Mutating a minibinder against a DUF1491 family protein

The target is a DUF1491 family protein from Alphaproteobacteria.

Target sequence: MRMPRLTSRFFVSALVRQVFTAGSFAATTRKGAEEAGVVFVLVDRMDGTVDLYGPAPQAFMDTAADDRAFELLISQGAREDAQARLESEKRMDPDFWVVEIESKGGTDLLQVVDTGA

Starting binder sequence: MDKKEEKKREEMRRYFRILLSIREQLEELLKELEEALDNGDKEEMIEILEILIFANERFIKYLREFKELIKR

Computed backbone of the complex, before any changes:
């Protein structure tokens, strides 16, 4: 049985609320296409580094247990590198969302798949 | 020069989006607070109020930071 997929707008709003409920801060810093815009998550680790998550490749999404699965693109990198990666994505597909999360030590709120990247 | 101005404009846009994001969460939280009030659920009301207070403190923080960015 397949679970219904949340719209991107609803998913992002729910993620931000989930972070707030856990006592941390998050914000949507870029608005994308409401129904199916791709979602990126930038996690500020509060130690001078960030993690950047993007959508899992399509093949991995079909096997995920959740509506939205993510792939770790940058681990404990510079914010400037994450921003450059997002600028590259904007040139190819400008309709994506960005959620920024402040989370010491990183976040465990995302369904993350290992793509071997 | 153009790169510095582009970076600053993008940073200002990020602050603006943060403020909008917090406002949207405040609106949703207030709707939930009204429901908790209608249900007489004091524990949920307190939890929601704590989140609202936190969100408003962050809203003020980002307003101040945005103002300082503009001044530079």
């Amino acid at each position: 049985m397949r679970m219904p997929r949340l719209t991107s707008r609803f998913f992002v709003s729910a993620l931000v609320r989930q972070v707030f409920t856990a006592g941390s801060f998050a914000a949507t810093t870029r608005k994308g296409a409401e129904e199916a815009g791709v979602v990126f998550v930038l996690v500020d680790r509060m130690d001078g580094t960030v993690d950047l998550y993007g959508p899992a490749p399509q093949a991995f999404m079909d096997t995920a247990a959740d509506d939205r699965a993510f792939e770790l693109l940058i681990s404990q990198g510079a914010r400037e590198d994450a921003q450059a990666r997002l600028e590259s994505e904007k040139r190819m597909d400008p309709d994506f969302w960005v959620v920024e999360i402040e989370s010491k030590g990183g976040t465990d709120l995302l369904q993350v798949v290992d793509t071997g990247a | 020069m153009d790169k510095k101005e582009e970076k600053k404009r993008e940073e200002m846009r990020r602050y603006f989006r943060i403020l909008l994001s917090i406002r949207e969460q405040l609106e949703e939280l207030l709707k939930e607070l009204e429901e908790a009030l209608d249900n007489g659920d004091k524990e949920e009301m307190i939890e929601i109020l704590e989140i609202l207070i936190f969100a408003n403190e962050r809203f003020i923080k980002y307003l101040r930071e945005f103002k300082e960015l503009i001044k530079r």

Every structure and outcome here is a computed prediction, and none comes from a laboratory measurement.

Round 1. In the binder's first helix, S21 rests against target A27 and T28 and hydrogen-bonds to the T28 backbone, while E32 forms a salt bridge with target R17. In the second helix, Y62 touches target F25 and hydrogen-bonds to E102. Should S21Q/E32V/Y62M go forward into affinity maturation? Result: No; predicted binding is severely undermined, and the starting design remains the incumbent, the best so far. No reliable bound structure emerges. Glutamine may crowd the target's strand, and the other mutations remove polar partners, but their effects cannot be separated.

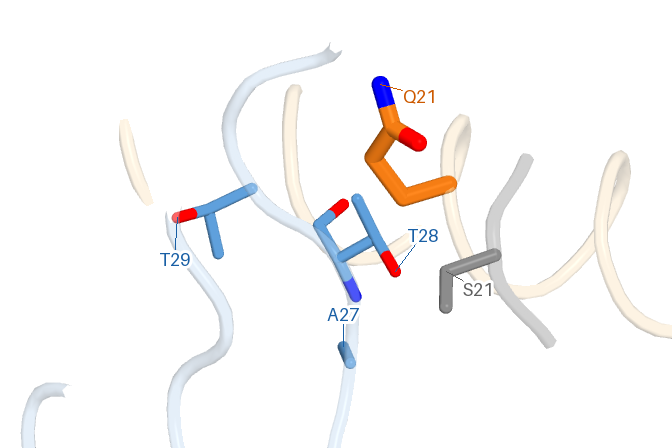
S21Q beside target A27, T28 and T29, with the old side chain gray, the new one orange and target residues blue. Each close-up shows one of several predicted models, with close polar atoms joined by dashes; the discussion ignores those that don't recur across predictions.

Round 2. Binder R14, in the first helix, lies against target T29 and pairs with E100, close to the like charge of R79. Binder E32 and Y62 still engage target R17 and F25/E102, respectively. Does R14A/E32R/Y62R weaken or strengthen predicted binding? Result: It weakens it greatly, and the incumbent stays. The variant has no dependable placement on the target. Likely costs are the charge pair that alanine cannot make and repulsion between the new R32 and target R17.

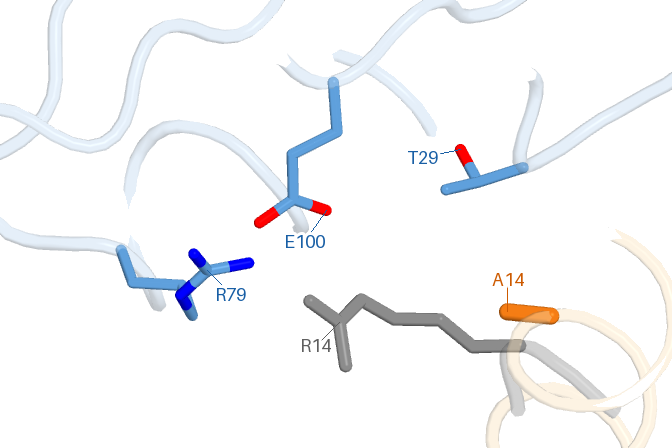
R14A with target T29, R79 and E100.

Round 3. Binder I22 touches target F25, and F54, on the second helix, touches S24 and F25. Binder Q25 hydrogen-bonds to target S13 and lies against V16, R17 and F20. Does I22L/Q25V/F54Y sacrifice predicted binding strength? Result: No, strength improves, and this variant becomes the incumbent. L22 and Y54 keep their predecessors' contacts and also reach target F20, while V25 touches only F20. Better nonpolar enclosure of that ring may outweigh the lost hydrogen bonds, though no single mutation can take the credit.

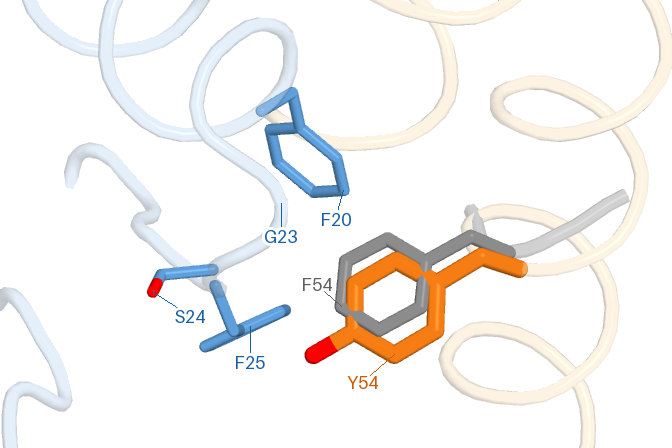
F54Y with target F20, G23, S24 and F25.

Round 4. Binder L22 and Y54 both contact target F20 and F25, with Y54 also against S24. Binder E28, in the first helix, now hydrogen-bonds to target S13. Does L22A/E28D/Y54R make this a better binder in the model? Result: No, it is about the same, and the incumbent is kept. A22 retains only target F25, R54 shifts to G23, and D28 has no steady partner. New contacts from binder I18 to target F25 and binder Y62 to target E102 may compensate. None of the three replaced side chains appears indispensable.

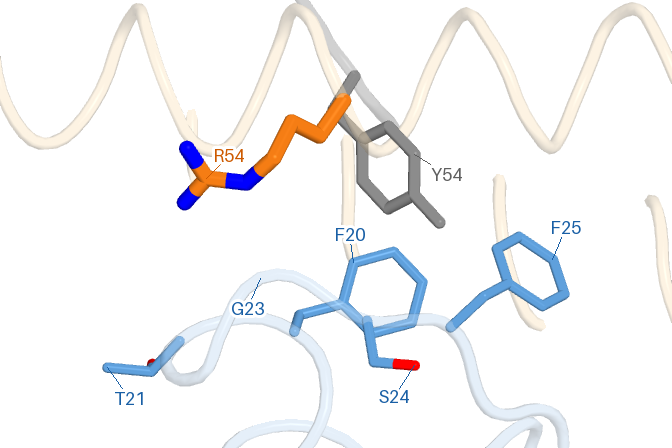
Y54R with target F20, T21, G23, S24 and F25.

Round 5. Along the first helix, binder R17 lies against target T29 and K31, S21 sits on A27 and T28, and E24 hydrogen-bonds to S13. True or false: R17L/S21Y/E24D makes the binder a weaker predicted binder. Result: True, it becomes much weaker and is discarded. No credible complex is predicted. As in round 1, a larger residue replaces S21, suggesting little room beside the target's strand, although the shorter D24 and the branched L17 could also contribute.

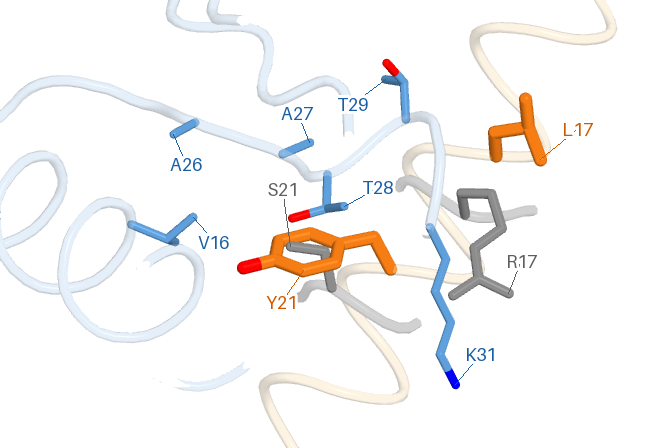
S21Y and R17L with target V16, A26, A27, T28, T29 and K31.

Round 6. Binder Y54, R58 and Y62 line one face of the second helix, and all touch target F25. Y54 also meets target F20 and S24, and R58 forms a salt bridge with E102. Should Y54F/R58K/Y62H go forward into affinity maturation? Result: Yes; it seems to boost predicted binding and becomes the incumbent. F54, K58 and H62 keep the same partners, with lysine supplying both a nonpolar stem for target F25 and a positive tip for E102. The contacts do not explain the gain. Restoring F54 does suggest that tyrosine is not needed for the benefit seen in round 3.

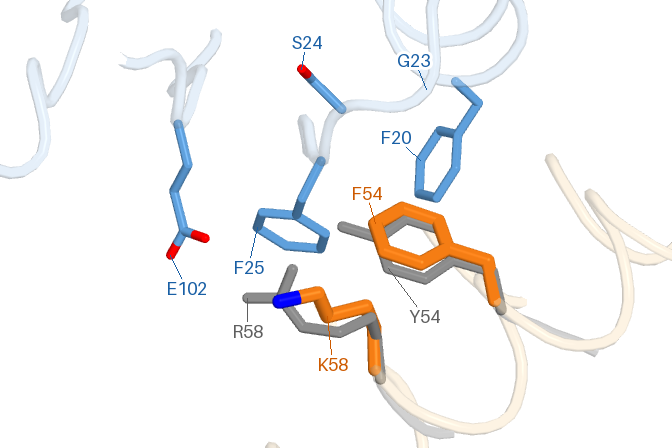
Y54F and R58K with target F20, G23, S24, F25 and E102.

Round 7. Binder E24 hydrogen-bonds to target S13, L29 in the same helix leans on target R17, and A55 in the second helix touches target F20. Does E24S/L29D/A55M weaken or strengthen modelled binding? Result: It weakens it sharply, so the incumbent stands. The binder finds no convincing position. Methionine may overfill the space beside target F20, while aspartate, a poor helix former, may disturb the packing that leucine supported.

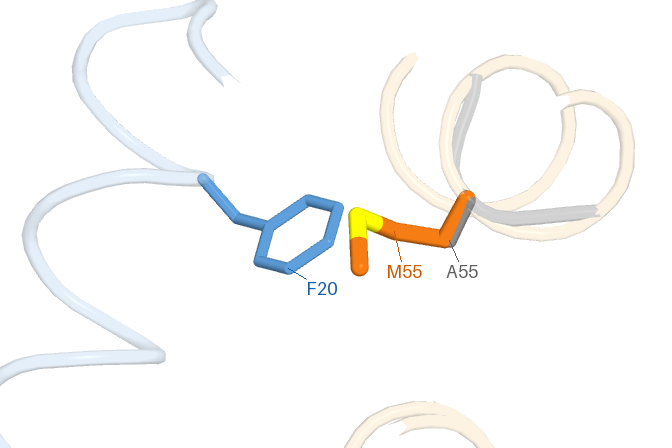
A55M beside target F20, with the variant laid onto the incumbent's pose.

Round 8. Binder L22 and F54 share target F20 and F25, F54 also touches S24, and E24 bonds to S13. Does L22R/E24D/F54Y sacrifice predicted binding strength? Result: Yes, a great deal, and the variant is dropped. R22 and D24 make no steady contacts. Y54 leaves target F25 and hydrogen-bonds to the G23 backbone. Despite some new contacts elsewhere, binder R14 loses target T29, binder R17 loses K31, and binder E10 loses a salt bridge to K90. Since an earlier incumbent carries Y54, the likelier causes are a charge beside the target's aromatic rings and the shortened side chain at 24.

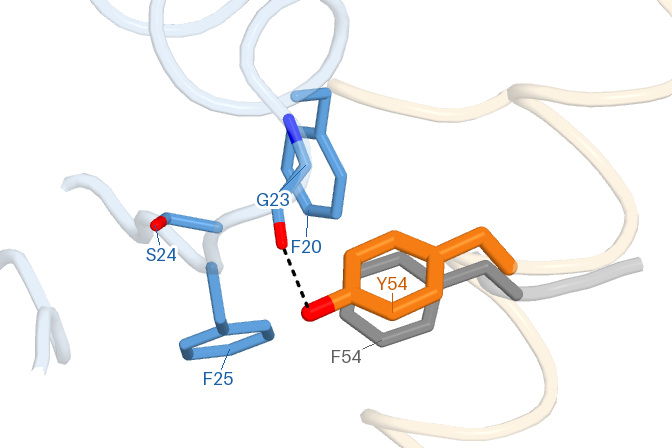
F54Y with target F20, G23, S24 and F25.

Round 9. Binder E28 hydrogen-bonds to target S13. In the second helix, I51 touches target F20, and K58 lies on F25 while pairing with E102. Does E28T/I51Y/K58N make this a better binder in the model? Result: No, a far worse one, and the incumbent holds. T28 loses its partner, Y51 moves from target F20 to T21, and N58 keeps only F25. The salt bridge from binder E10 to target K90 also disappears. Round 4 tolerates losing the bond from position 28, so suspicion falls more on the changes at 51 and 58.

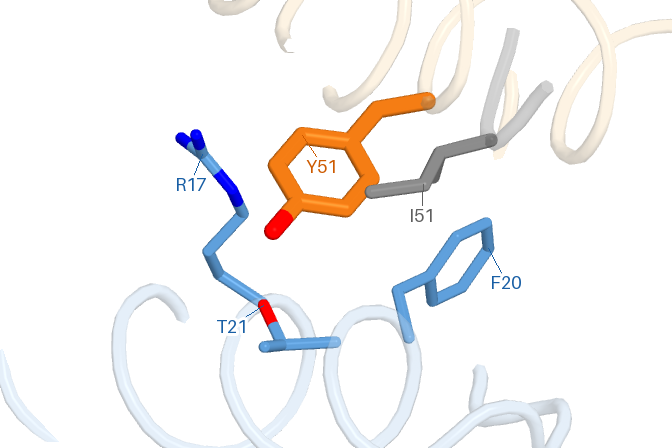
I51Y with target R17, F20 and T21.

Round 10. In the first helix, binder I18 sits against target A27 and T29, E28 bonds to S13, and E32 pairs with R17. True or false: I18F/E28I/E32K weakens predicted binding. Result: True, and by a wide margin; the incumbent is unchanged. No trustworthy bound arrangement appears. A phenyl ring may be too bulky against the target's strand, and K32 would bring a positive charge up to target R17.

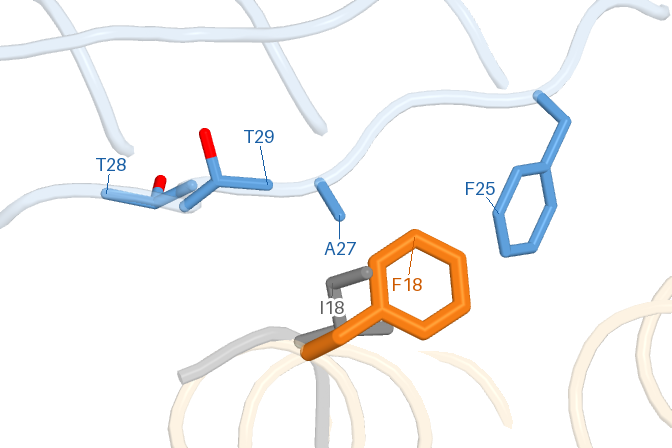
I18F with target F25, A27, T28 and T29.

Round 11. Binder R17 lies against target T29 and K31, and E28 bonds to S13. The binder's own K31 in the first helix and K67 in the second have no steady target contacts. Should R17M/E28Q/K31R/K67I go forward into affinity maturation? Result: Yes; computed binding improves, making this the new incumbent. M17 keeps the same contacts without placing a positive charge near target K31. Q28 keeps the S13 bond and adds contact with target R17. Either change could help. Binder R31 and I67 stay off the interface and are carried along with no known individual effect.

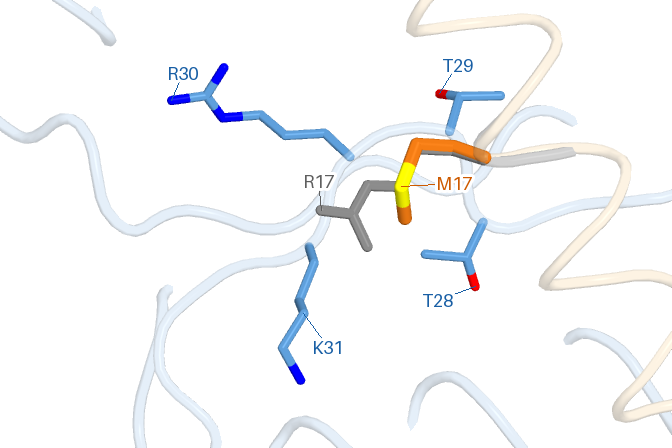
R17M with target T28, T29, R30 and K31.

Round 12. Binder E24 bonds to target S13, F54 covers F20, S24 and F25, A55 touches F20, and K58 spans F25 and E102. Does E24K/F54S/A55V/K58A weaken or strengthen predicted binding? Result: It weakens it, and the incumbent remains. K24 and S54 lose steady contact, V55 still touches target F20, and A58 keeps F25 without the salt bridge. Binder Q28 also loses its bond to S13, and I51 leaves F20. The decline probably reflects these accumulated losses, since round 4 shows that position 54 can do without a ring.

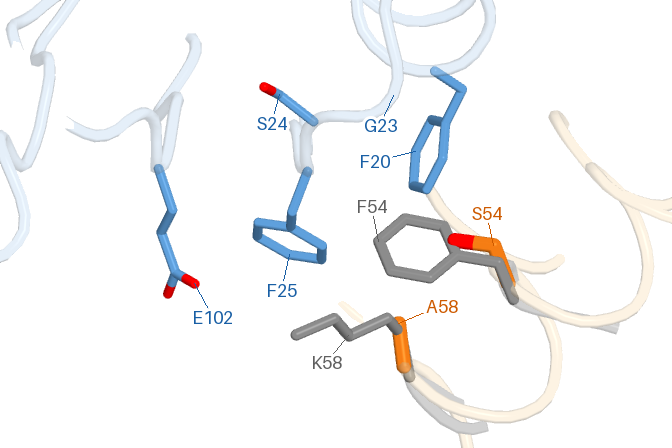
F54S and K58A with target F20, G23, S24, F25 and E102.

Round 13. In the first helix, binder E10 only grazes target K90, M17 rests on T29 and K31, and L22 touches F20 and F25. Does E10I/M17F/L22P sacrifice modelled binding strength? Result: Yes, heavily, so it is set aside. I10 has no steady partner, and F17 keeps only target T29. P22 touches target F20, F25 and A27, but binder I18 and S21 lose A27, and Q28 loses its S13 bond. Proline lacks the backbone hydrogen that a helix needs, and may distort this one despite fresh contacts from binder I18 and V25.

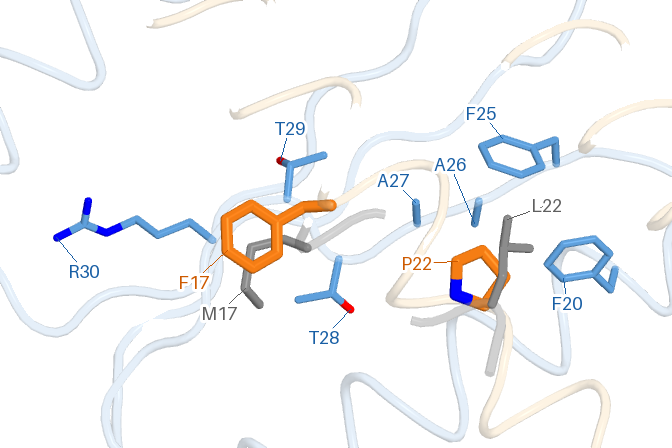
L22P and M17F with target F20, F25 and the stretch from A26 to R30.

Round 14. Binder L22 contacts target F20 and F25, whereas N56 and E65, in the second helix, have no steady target partners. Does L22T/N56T/E65K make this a better binder in the model? Result: No, it is much the same, and the incumbent is retained. T22 only brushes target F25, T56 and K65 stay clear, and binder M17 loses target K31. Together with round 4, this suggests that position 22 accepts smaller uncharged side chains that leave the helix intact.

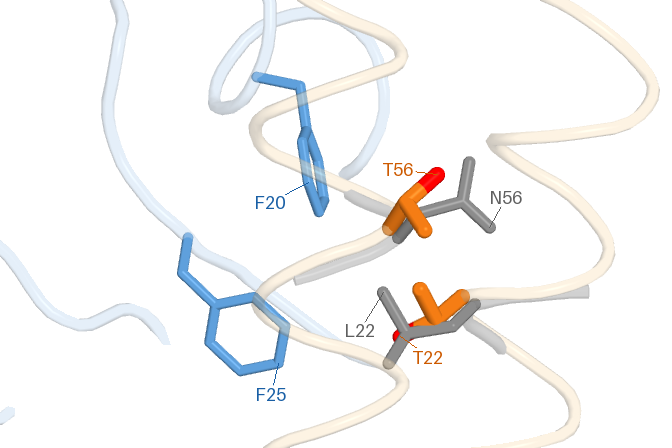
L22T and N56T with target F20 and F25.

Round 15. Binder E10 skims target K90, R14 touches T29 and pairs with E100, Q28 engages S13 and R17, and A55 meets F20. True or false: E10P/R14I/Q28N/A55K makes predicted binding weaker. Result: True, far weaker, and the incumbent survives. The model cannot place the variant with confidence. Plausible causes include a proline in the first helix, the missing partner for target E100, and a long, charged residue pressed toward target F20.

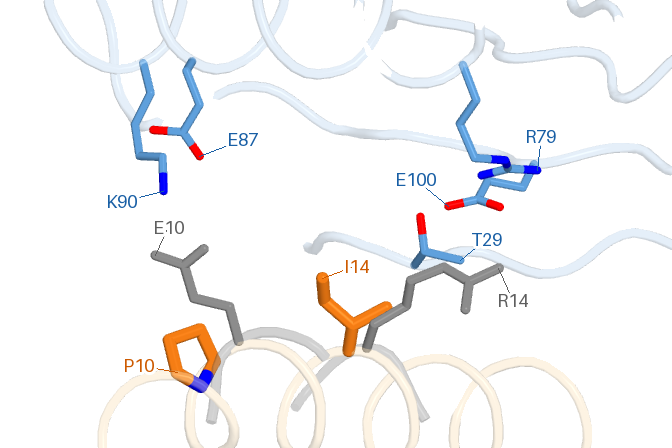
R14I and E10P with target T29, R79, E87, K90 and E100, the variant laid onto the incumbent's pose.

Round 16. Binder I18 sits on target A27 and T29. Binder F54, K58 and H62 all touch target F25, with F54 also on F20 and S24, and K58 paired with E102. Should I18N/F54Y/K58W/H62L go forward into affinity maturation? Result: No; it seems to undermine predicted binding badly and is left behind. No reliable complex forms in the model. Asparagine puts a polar group at a nonpolar contact, while tryptophan cannot form the salt bridge and may crowd target F25.

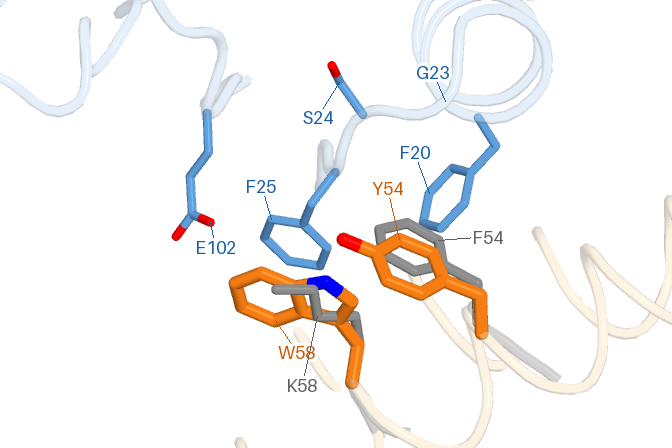
F54Y and K58W with target F20, G23, S24, F25 and E102, the variant laid onto the incumbent's pose.

Round 17. Binder S21 lies on target A27 and T28 and bonds to the T28 backbone, V25 touches F20, and E32 pairs with R17. Does S21H/V25T/E32K weaken or strengthen predicted binding? Result: It weakens it greatly, and the incumbent stays. H21 keeps the backbone bond but loses target A27, T25 touches V16 and F20, and K32 sits by the like charge of R17. Binder M17, E24 and Q28 lose contact with target K31, S13 and R17, respectively. Bulk at 21 and repulsion at 32 may together shift the helix.

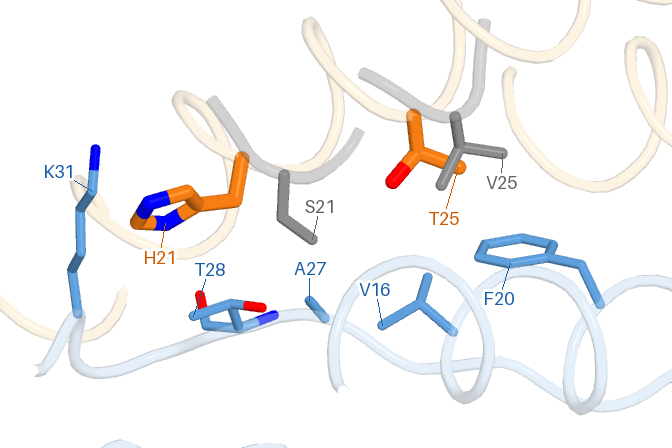
S21H and V25T with target V16, F20, A27, T28 and K31.

The overall best design is the incumbent from round 11. It carries R17M/I22L/Q25V/E28Q/K31R/R58K/Y62H/K67I, has a confidently modelled interface, and is predicted to bind far better than the start.

Final binder sequence: MDKKEEKKREEMRRYFMILLSLREVLEQLLRELEEALDNGDKEEMIEILEILIFANEKFIKHLREFIELIKR

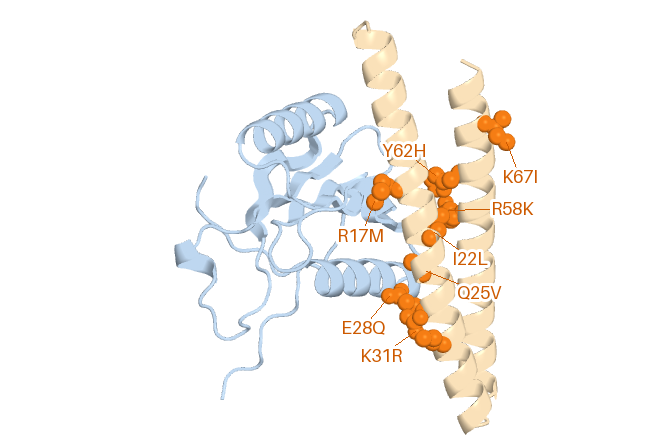
The final complex, with the target pale blue, the binder pale orange and side chains that differ from the start as orange spheres.

The predictions favor nonpolar cover for target F20 and F25. Binder L22, V25, I51, F54 and A55 surround F20, while L22, F54, K58 and H62 meet F25. Positions 22 and 54 show some latitude, whereas every variant that enlarges A55 fares worse. Along the target strand from A27 to T29, the favored residues are a small, hydrogen-bonding serine at binder position 21, an aliphatic isoleucine at 18 and a flexible, uncharged methionine at 17.

Around this core, the predictions favor complementary polar partners: binder R14 for target E100, K58 for E102, E32 for R17, and E24 and Q28 for S13, though the bond from 28 appears dispensable. They disfavor bulk at binder position 21, positive charge at 22 or 32, replacing E24, losing the positive charge at 14 or 58, and proline in the first helix. Because every round changes several residues together, these preferences remain inferences about each position.